# Tracing a nanobody interface on a nucleotidyl transferase domain

The starting design was a nanobody that leaned on its target mainly with CDR2 and CDR3. That target was a polymerase nucleotidyl transferase domain-containing protein from Hyphomicrobiales, of which the sequence here may be one domain.

Target sequence: MRPSAALRARMGAVRAVIARYPVQNPRIFGSASRGDDLDGSDLDLLVDPMETTTLFDLAGLKLELEALLGVAVDIATPLALRSGIDRAIADDLRPL

Starting nanobody: QVQLVESGGGLVQAGGSLRLSCAASGIIFDAFSFAWYRQDPGKQRALVARILMGGSAYYDDSVKGRFTISRDNAKNTVHLQMNSLKPEDTAVYYCNAIEVLTGTQYWGQGTQVTVSS

Computed backbone of the complex, before any changes:
Amino acid sequence: MRPSAALRARMGAVRAVIARYPVQNPRIFGSASRGDDLDGSDLDLLVDPMETTTLFDLAGLKLELEALLGVAVDIATPLALRSGIDRAIADDLRPL
Amino acid sequence: QVQLVESGGGLVQAGGSLRLSCAASGIIFDAFSFAWYRQDPGKQRALVARILMGGSAYYDDSVKGRFTISRDNAKNTVHLQMNSLKPEDTAVYYCNAIEVLTGTQYWGQGTQVTVSS
């Protein structure tokens, strides 16, 4: 299944999962946001970490969303993109 | 002590290939986003490719279809496979690492790539 289709079918459950983690402002980017994703594409999710967020929180969120959606999920943060966010990523951002 | 060590640069004819490697030490590798930048003499470093902590790759338009960034978390290495090289690809290539939770950046020393016509 394409990540965009999986997300559309389970949007409420995705939001509920994200709400249990110490992150804010979830939005997607990349092919799933544009709707040109293929089977086997990743779902690229951008979140704002909180002061209390750990790497285990990000890993746990990734694994739980992968189990829910049946697609690969990649977690990004604005700080990890700051020095090189290309225009295409910025144009693709879509709030969940 | 954090170190990023690039290797694999050199002299190659146009149309050829090179594979750059970046060996990372002193970090929790999985917690980082990585990128390759390149710098022409007298110019600012320009983003070539980025790889997110989960493996998603993004490319500058000038290298799409020719270059592939990858990461091997088991070996703490990042690679840039550079195919169909052009003289315009001649530059010093730098490995960049950004810690995803803090935004702290590290840079390698660079490796020279020279593409002759």

Nothing was measured: the structures were predictions, and every effect on binding was computed from the modelled interface. Numbering runs sequentially along each chain, without an antibody scheme.

CDR2 sat on an acidic patch, where the binder's Gly54, Gly55 and Ser56 hydrogen bonded through their backbones to target Asp74. The Ser56 side chain bonded to target Asp42, Asp44 and Asp74, while the binder's Leu52 and Tyr58 rested against target Phe29. In CDR3, Leu101 lay among target Pro49, Thr53, Thr54, Leu55 and Leu58, and the binder's Ile98 and Val100 met target Ala80.

A script chose the changes to the nanobody. Each trial was built on, and compared with, the best design so far, called the incumbent.

## Trial 1: G54Y, S56Y, Y58H

Gly54 had bonded to target Asp74 and Ser56 to all three aspartates, while Tyr58 had touched target Phe29, Gly30 and Ile89 and bonded to target Asp44. Replacing them together was predicted to impair binding severely. No reliable pose emerged, perhaps because the new rings disrupted the loop's hydrogen bonds.

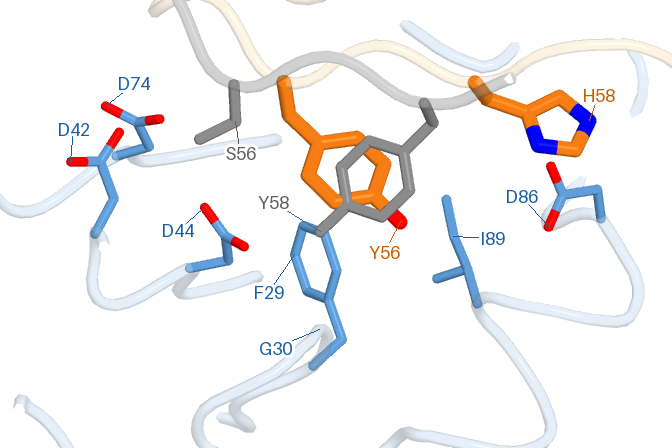
S56Y and Y58H near target Phe29, Asp42, Asp44 and Asp74, with old side chains gray, new ones orange and target residues blue. Only one of the repeated predictions is pictured each time, with dashes for its possible hydrogen bonds; the description keeps to bonds found in a majority of the models.

## Trial 2: L101V

Leu101 had spanned the target pocket running from Pro49 to Leu58. With valine there, the design was expected to be a weaker binder. Val101 reached only target Leu55 and Leu58, and although the binder's Met53 picked up target Ile75, the shorter side chain probably left the pocket underfilled.

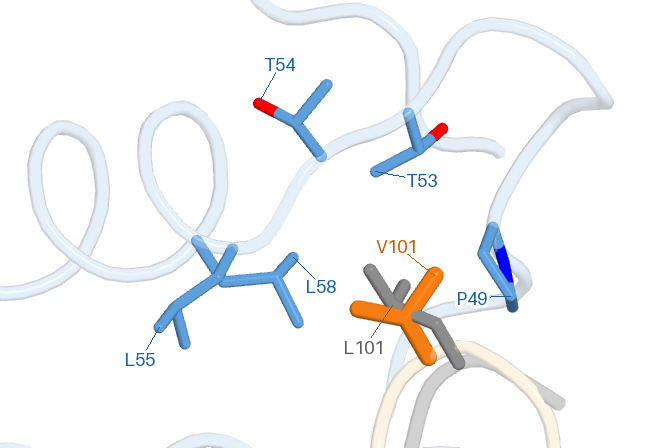
L101V among target Pro49, Thr53, Thr54, Leu55 and Leu58.

## Trial 3: R50F

Arg50 in CDR2 had lain against target Gly84 and bonded to its backbone. Phenylalanine was predicted to improve binding, and this design became the incumbent. Phe50 packed against target Ile85, and the binder's Leu52 gained target Ala76. A ring likely suited this nonpolar stretch of loop better than a flexible, charged side chain.

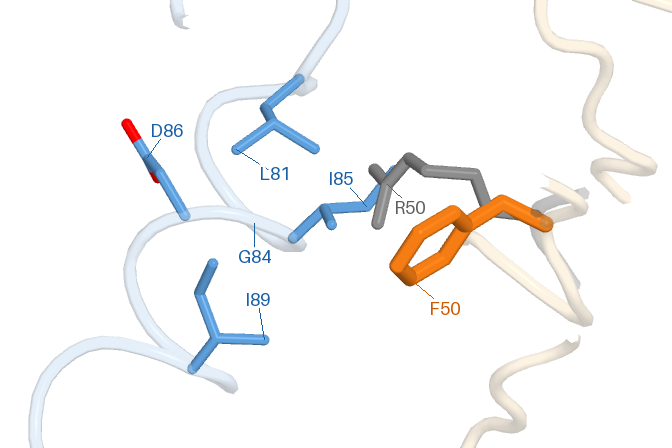
R50F beside target Leu81, Gly84, Ile85 and Ile89.

## Trial 4: A31F, L52S, I98V

Ala31 in CDR1 had touched target Leu55; Leu52, target Phe29, Asp44, Asp74 and Ala76; and Ile98, target Ala80. The variant was inferior by the score.

Phe31 kept the same partner, Ser52 bonded to target Asp74, and the binder's Val98, Ser33 and Leu47 engaged target Arg82. However, Gly55 and Ser56 lost their backbone bonds to target Asp74, and Ser56 also let go of target Asp42. Loosening CDR2 may have outweighed the gains, though no single change could be blamed.

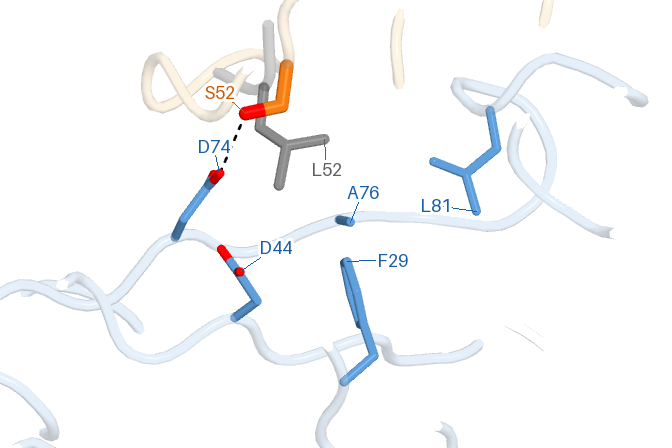
L52S facing target Phe29, Asp44, Asp74 and Ala76.

## Trial 5: S56G

The Ser56 hydroxyl had bonded to target Asp42, Asp44 and Asp74. Removing it was predicted to diminish binding. Gly56 kept only the backbone bond to target Asp74, while Leu52 slipped off target Phe29 and Tyr58 off target Gly30. The hydroxyl thus seemed both to satisfy the carboxylates and to steady its neighbours.

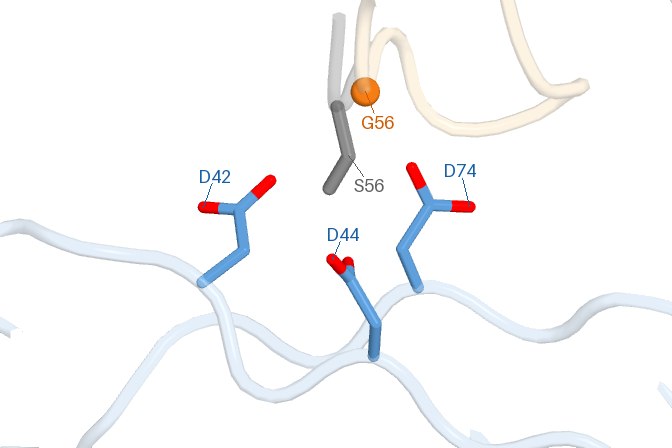
S56G at target Asp42, Asp44 and Asp74.

## Trial 6: S56P, T102V, G103S

Ser56 had held the target's aspartates, whereas Thr102 and Gly103 in CDR3 had only grazed target Leu79. This combination was expected to be a far weaker binder, and it could not be placed with confidence. Proline lacks both a hydroxyl and a backbone NH, which made it a plausible but unproven cause.

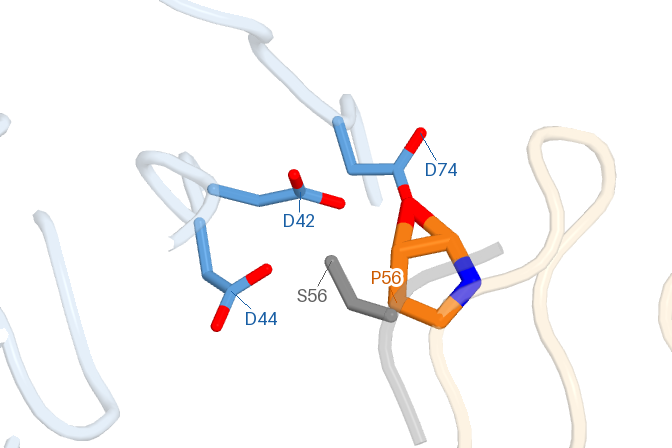
S56P beside target Asp42, Asp44 and Asp74.

## Trial 7: L52H, N96W, L101N

Leu52 had covered target Phe29 and the nearby strands, Leu101 had filled its pocket, and Asn96 in CDR3 had lacked a steady partner. By the score, the triple change was far inferior. There was no dependable pose to inspect, but making two packed leucines polar could well have cost both loops their hydrophobic footing.

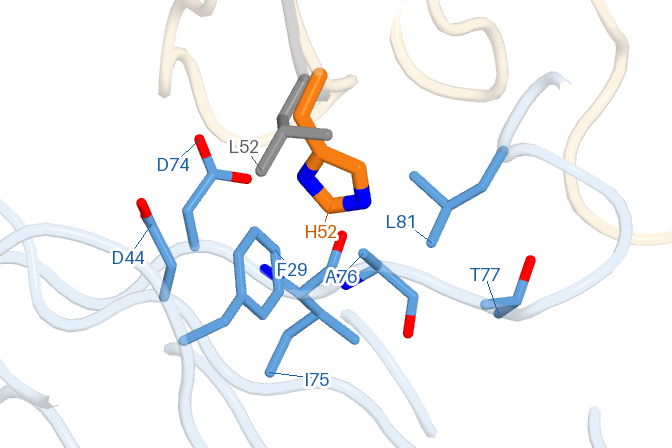
L52H laid onto the earlier design's pose, near target Phe29, Asp44, Asp74 and Ala76.

## Trial 8: A31G, L52N, S56D

Ala31 had met target Leu55, while Leu52 and Ser56 had shared target Asp44 and Asp74. A large loss of binding was predicted, and the arrangement of the complex became uncertain. Asp56 would have brought negative charge to an already acidic patch, although the other changes may also have contributed.

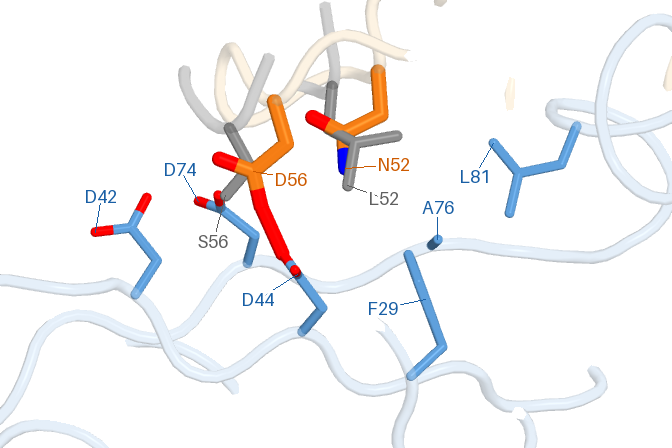
S56D and L52N with target Phe29, Asp42, Asp44 and Asp74.

## Trial 9: L52K, Y58W, L101V

Leu52 and Tyr58 had both leaned on target Phe29 and Asp44, and Leu101 on the pocket around target Leu55. These changes were predicted to diminish binding sharply, leaving no trustworthy pose. L101V had been unfavorable alone, and any attraction between lysine and the target's aspartates evidently failed to rescue the set.

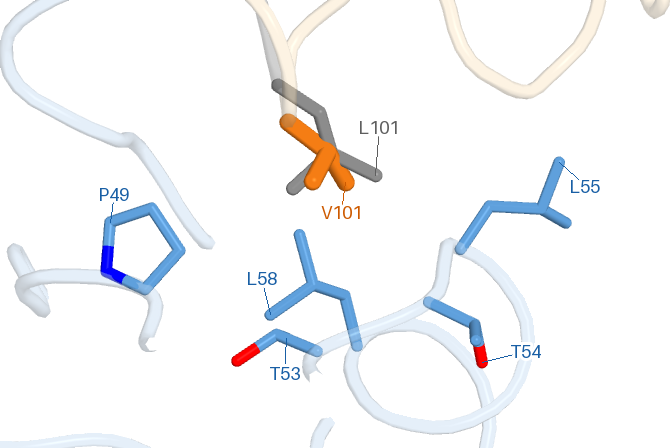
L101V against target Pro49, Thr53, Thr54, Leu55 and Leu58.

## Trial 10: D30T, S33T, M53I

In CDR1, Asp30 had made no lasting contact and Ser33 had brushed target Ala80; in CDR2, Met53 had skimmed target Asp74 and Ile75. Together the changes were predicted to boost binding, and all three joined R50F in the incumbent.

Thr33 hydrogen bonded to the backbone of target Ala80, while Thr30 stayed free and Ile53 remained marginal. The new bond may have helped, as might stiffening by β-branched residues, but the trial did not separate them.

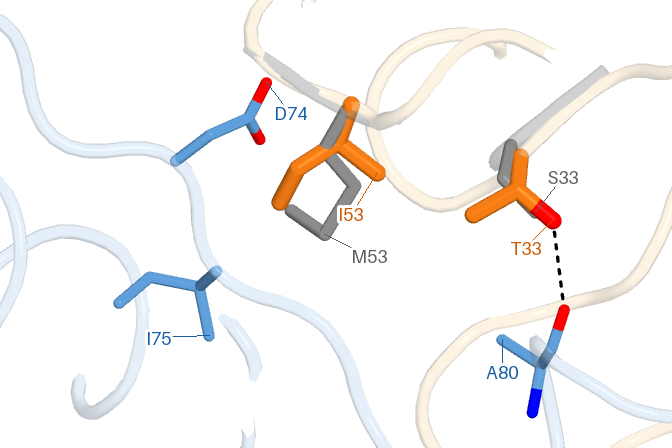
S33T and M53I near target Asp74, Ile75 and Ala80.

## Trial 11: T33S, F50R, Q105E

Thr33 had bonded to target Ala80, Phe50 had rested on target Ile85, and Gln105 in CDR3 had bonded to target Ser83. The result was expected to be a much weaker binder.

Ser33 kept the bond, Arg50 lay against target Leu81, and Glu105 formed a salt bridge with target Arg82. Losing the phenylalanine probably mattered, given trial 3, but its share was unclear.

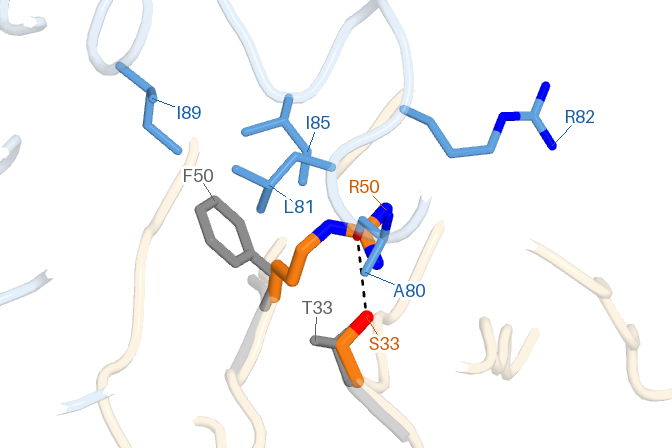
F50R and T33S alongside target Ala80, Leu81, Arg82 and Ile85.

## Trial 12: L52N

In this incumbent, Leu52 had contacted target Phe29, Asp44 and Asp74. Asparagine alone was predicted to impair binding greatly, and no convincing pose remained. Since the two residues are fairly close in size, leucine's nonpolar surface was probably what the site needed.

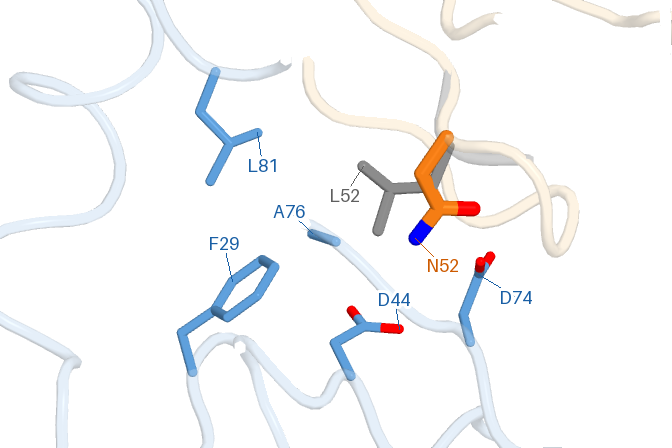
L52N superimposed on the earlier design's pose, with target Phe29, Asp44, Asp74 and Ala76.

## Trial 13: G55R, S56I, L101Q

Gly55 and Ser56 had both bonded to target Asp74, and Leu101 had occupied the pocket by target Leu55 and Leu58. The variant proved far inferior by the score and had no well-defined pose. It removed a hydroxyl from the acidic site and put an amide at the hydrophobic one, plausibly mismatching both.

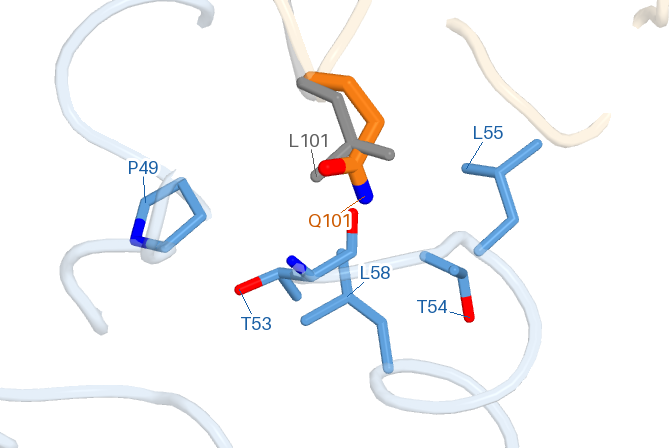
L101Q laid onto the earlier design's pose, among target Pro49, Thr53, Thr54, Leu55 and Leu58.

## Trial 14: T102S

Thr102 had made only glancing contact with target Leu79. Predicted binding was essentially unchanged with serine, so the incumbent kept its threonine. Ser102 touched the same residue just as lightly, suggesting that the methyl group did little at the interface.

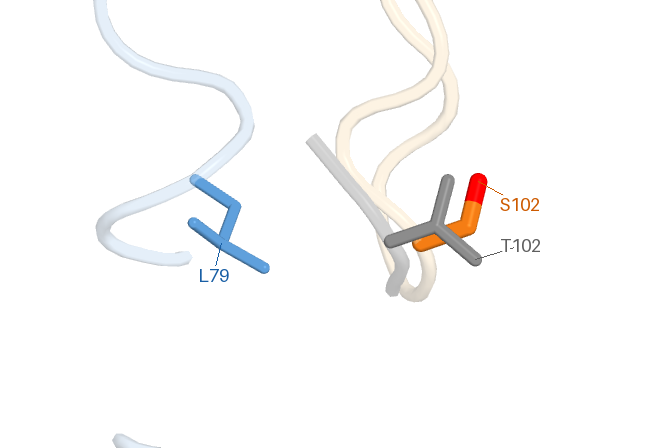
T102S next to target Leu79.

## Trial 15: V100F

Val100 had sat against target Ala80, with its backbone bonded to target Thr77. The larger residue was predicted to impair binding.

Phe100 kept that bond and spread over target Leu55, Leu58, Ile75, Ala76 and Thr77, while the binder's Gln105 gained target Arg82. Yet target Ala80 lost both the valine's packing and its bond from the binder's Thr33. The ring may have won its contacts by shifting the nanobody out of a better seat.

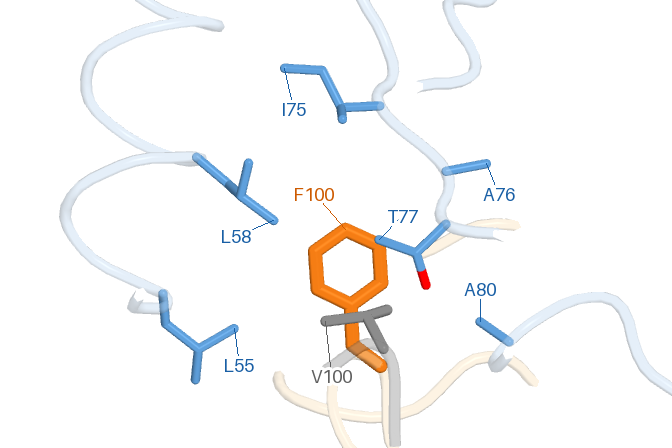
V100F amid target Leu55, Leu58, Ile75, Thr77 and Ala80.

## Trial 16: Y58E

Tyr58 had covered target Phe29 and Gly30 and bonded to target Asp44. Glutamate was expected to make a far weaker binder. Glu58 put its charge close to target Asp44, and the binder's Ser56 lost its side-chain bonds to target Asp42 and Asp74, merely touching the former. Repulsion likely compounded the loss of the ring.

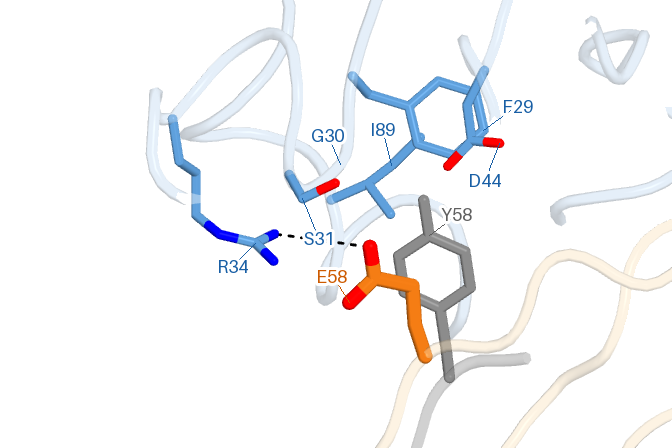
Y58E near target Phe29, Gly30 and Asp44.

## Trial 17: L52F, Y58H, N96Y

Leu52 and Tyr58 had shared target Phe29 and Asp44, and Asn96 had just reached target Ser83. These changes were predicted to diminish binding drastically. With no credible pose, contacts could not explain the result, though two positions already shown to be sensitive had been altered.

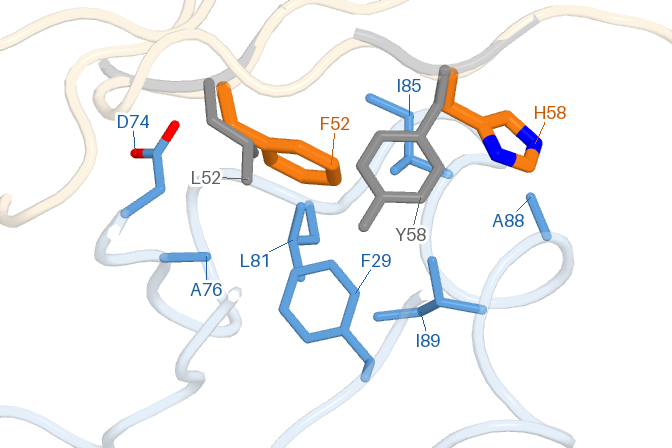
L52F and Y58H overlaid on the earlier design's pose, near target Phe29, Asp74, Ala76 and Ile89.

## Trial 18: E99N

Glu99 in CDR3 had scarcely touched target Ala80. The asparagine variant was superior by the score and became the incumbent.

Asn99 stayed just as peripheral, but the binder's Thr33 gained a backbone hydrogen bond with target Arg82, and its Ala35 and Leu47 packed against that arginine. The effect seemed indirect, and the local contacts did not reveal how it arose.

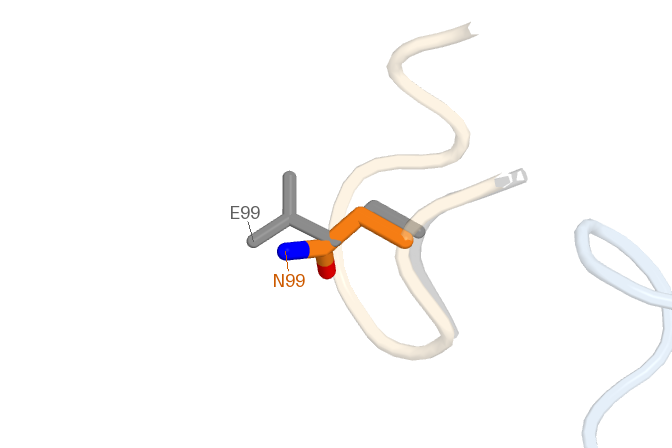
E99N, with no target residue close enough to be drawn.

## The resulting design

The best design carried D30T, S33T, R50F, M53I and E99N. It was expected to be a far stronger binder than the start, and its interface was predicted with confidence.

Final nanobody: QVQLVESGGGLVQAGGSLRLSCAASGIIFTAFTFAWYRQDPGKQRALVAFILIGGSAYYDDSVKGRFTISRDNAKNTVHLQMNSLKPEDTAVYYCNAINVLTGTQYWGQGTQVTVSS

The original CDR2 hydrogen bonds to the aspartates and the Leu101 packing survived. Phe50 now touched target Leu81, Arg82, Ile85 and Ile89. Target Arg82 was also surrounded by the binder's Ala35, Ile98 and framework residues Tyr37 and Leu47, with hydrogen bonds to the binder's Thr33 and Asn96.

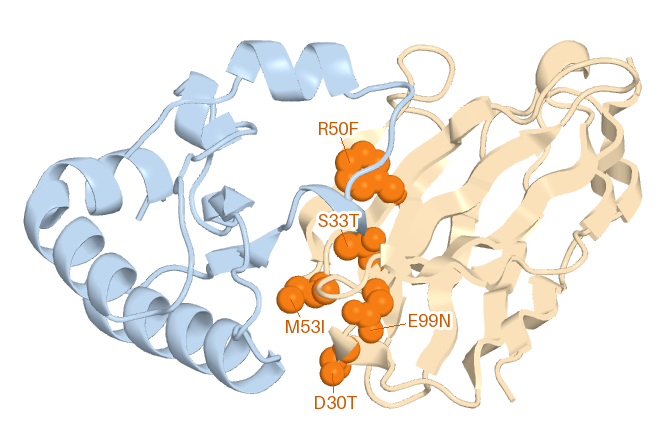
The whole final complex, target pale blue and binder pale orange, with side chains that differ from the start as orange spheres.

## What this target wants from a binder

At target Asp42, Asp44 and Asp74, the predictions favored a small hydrogen-bond donor, the binder's Ser56, supported by the backbones of Gly54 and Gly55. Beside it, target Phe29 was best served by an aliphatic leucine at binder position 52 and a tyrosine at 58, which offered both a ring and a hydroxyl. The pocket around target Leu55 and Leu58 preferred the full reach of leucine at binder position 101.

Along the target stretch from Ala80 to Ile89, the predictions favored phenylalanine over arginine at binder position 50 and a compact valine at 100. They also favored neutral Asn99, apparently indirectly, and Thr33, though only as part of a group of changes.

They argued against negative charge facing the aspartates, polar replacements for the packed leucines, loss of the Ser56 hydroxyl and a bulky ring at position 100. Extra contacts, or even a salt bridge, did not ensure better predicted binding; the gains came from changes around the main anchors that left them intact.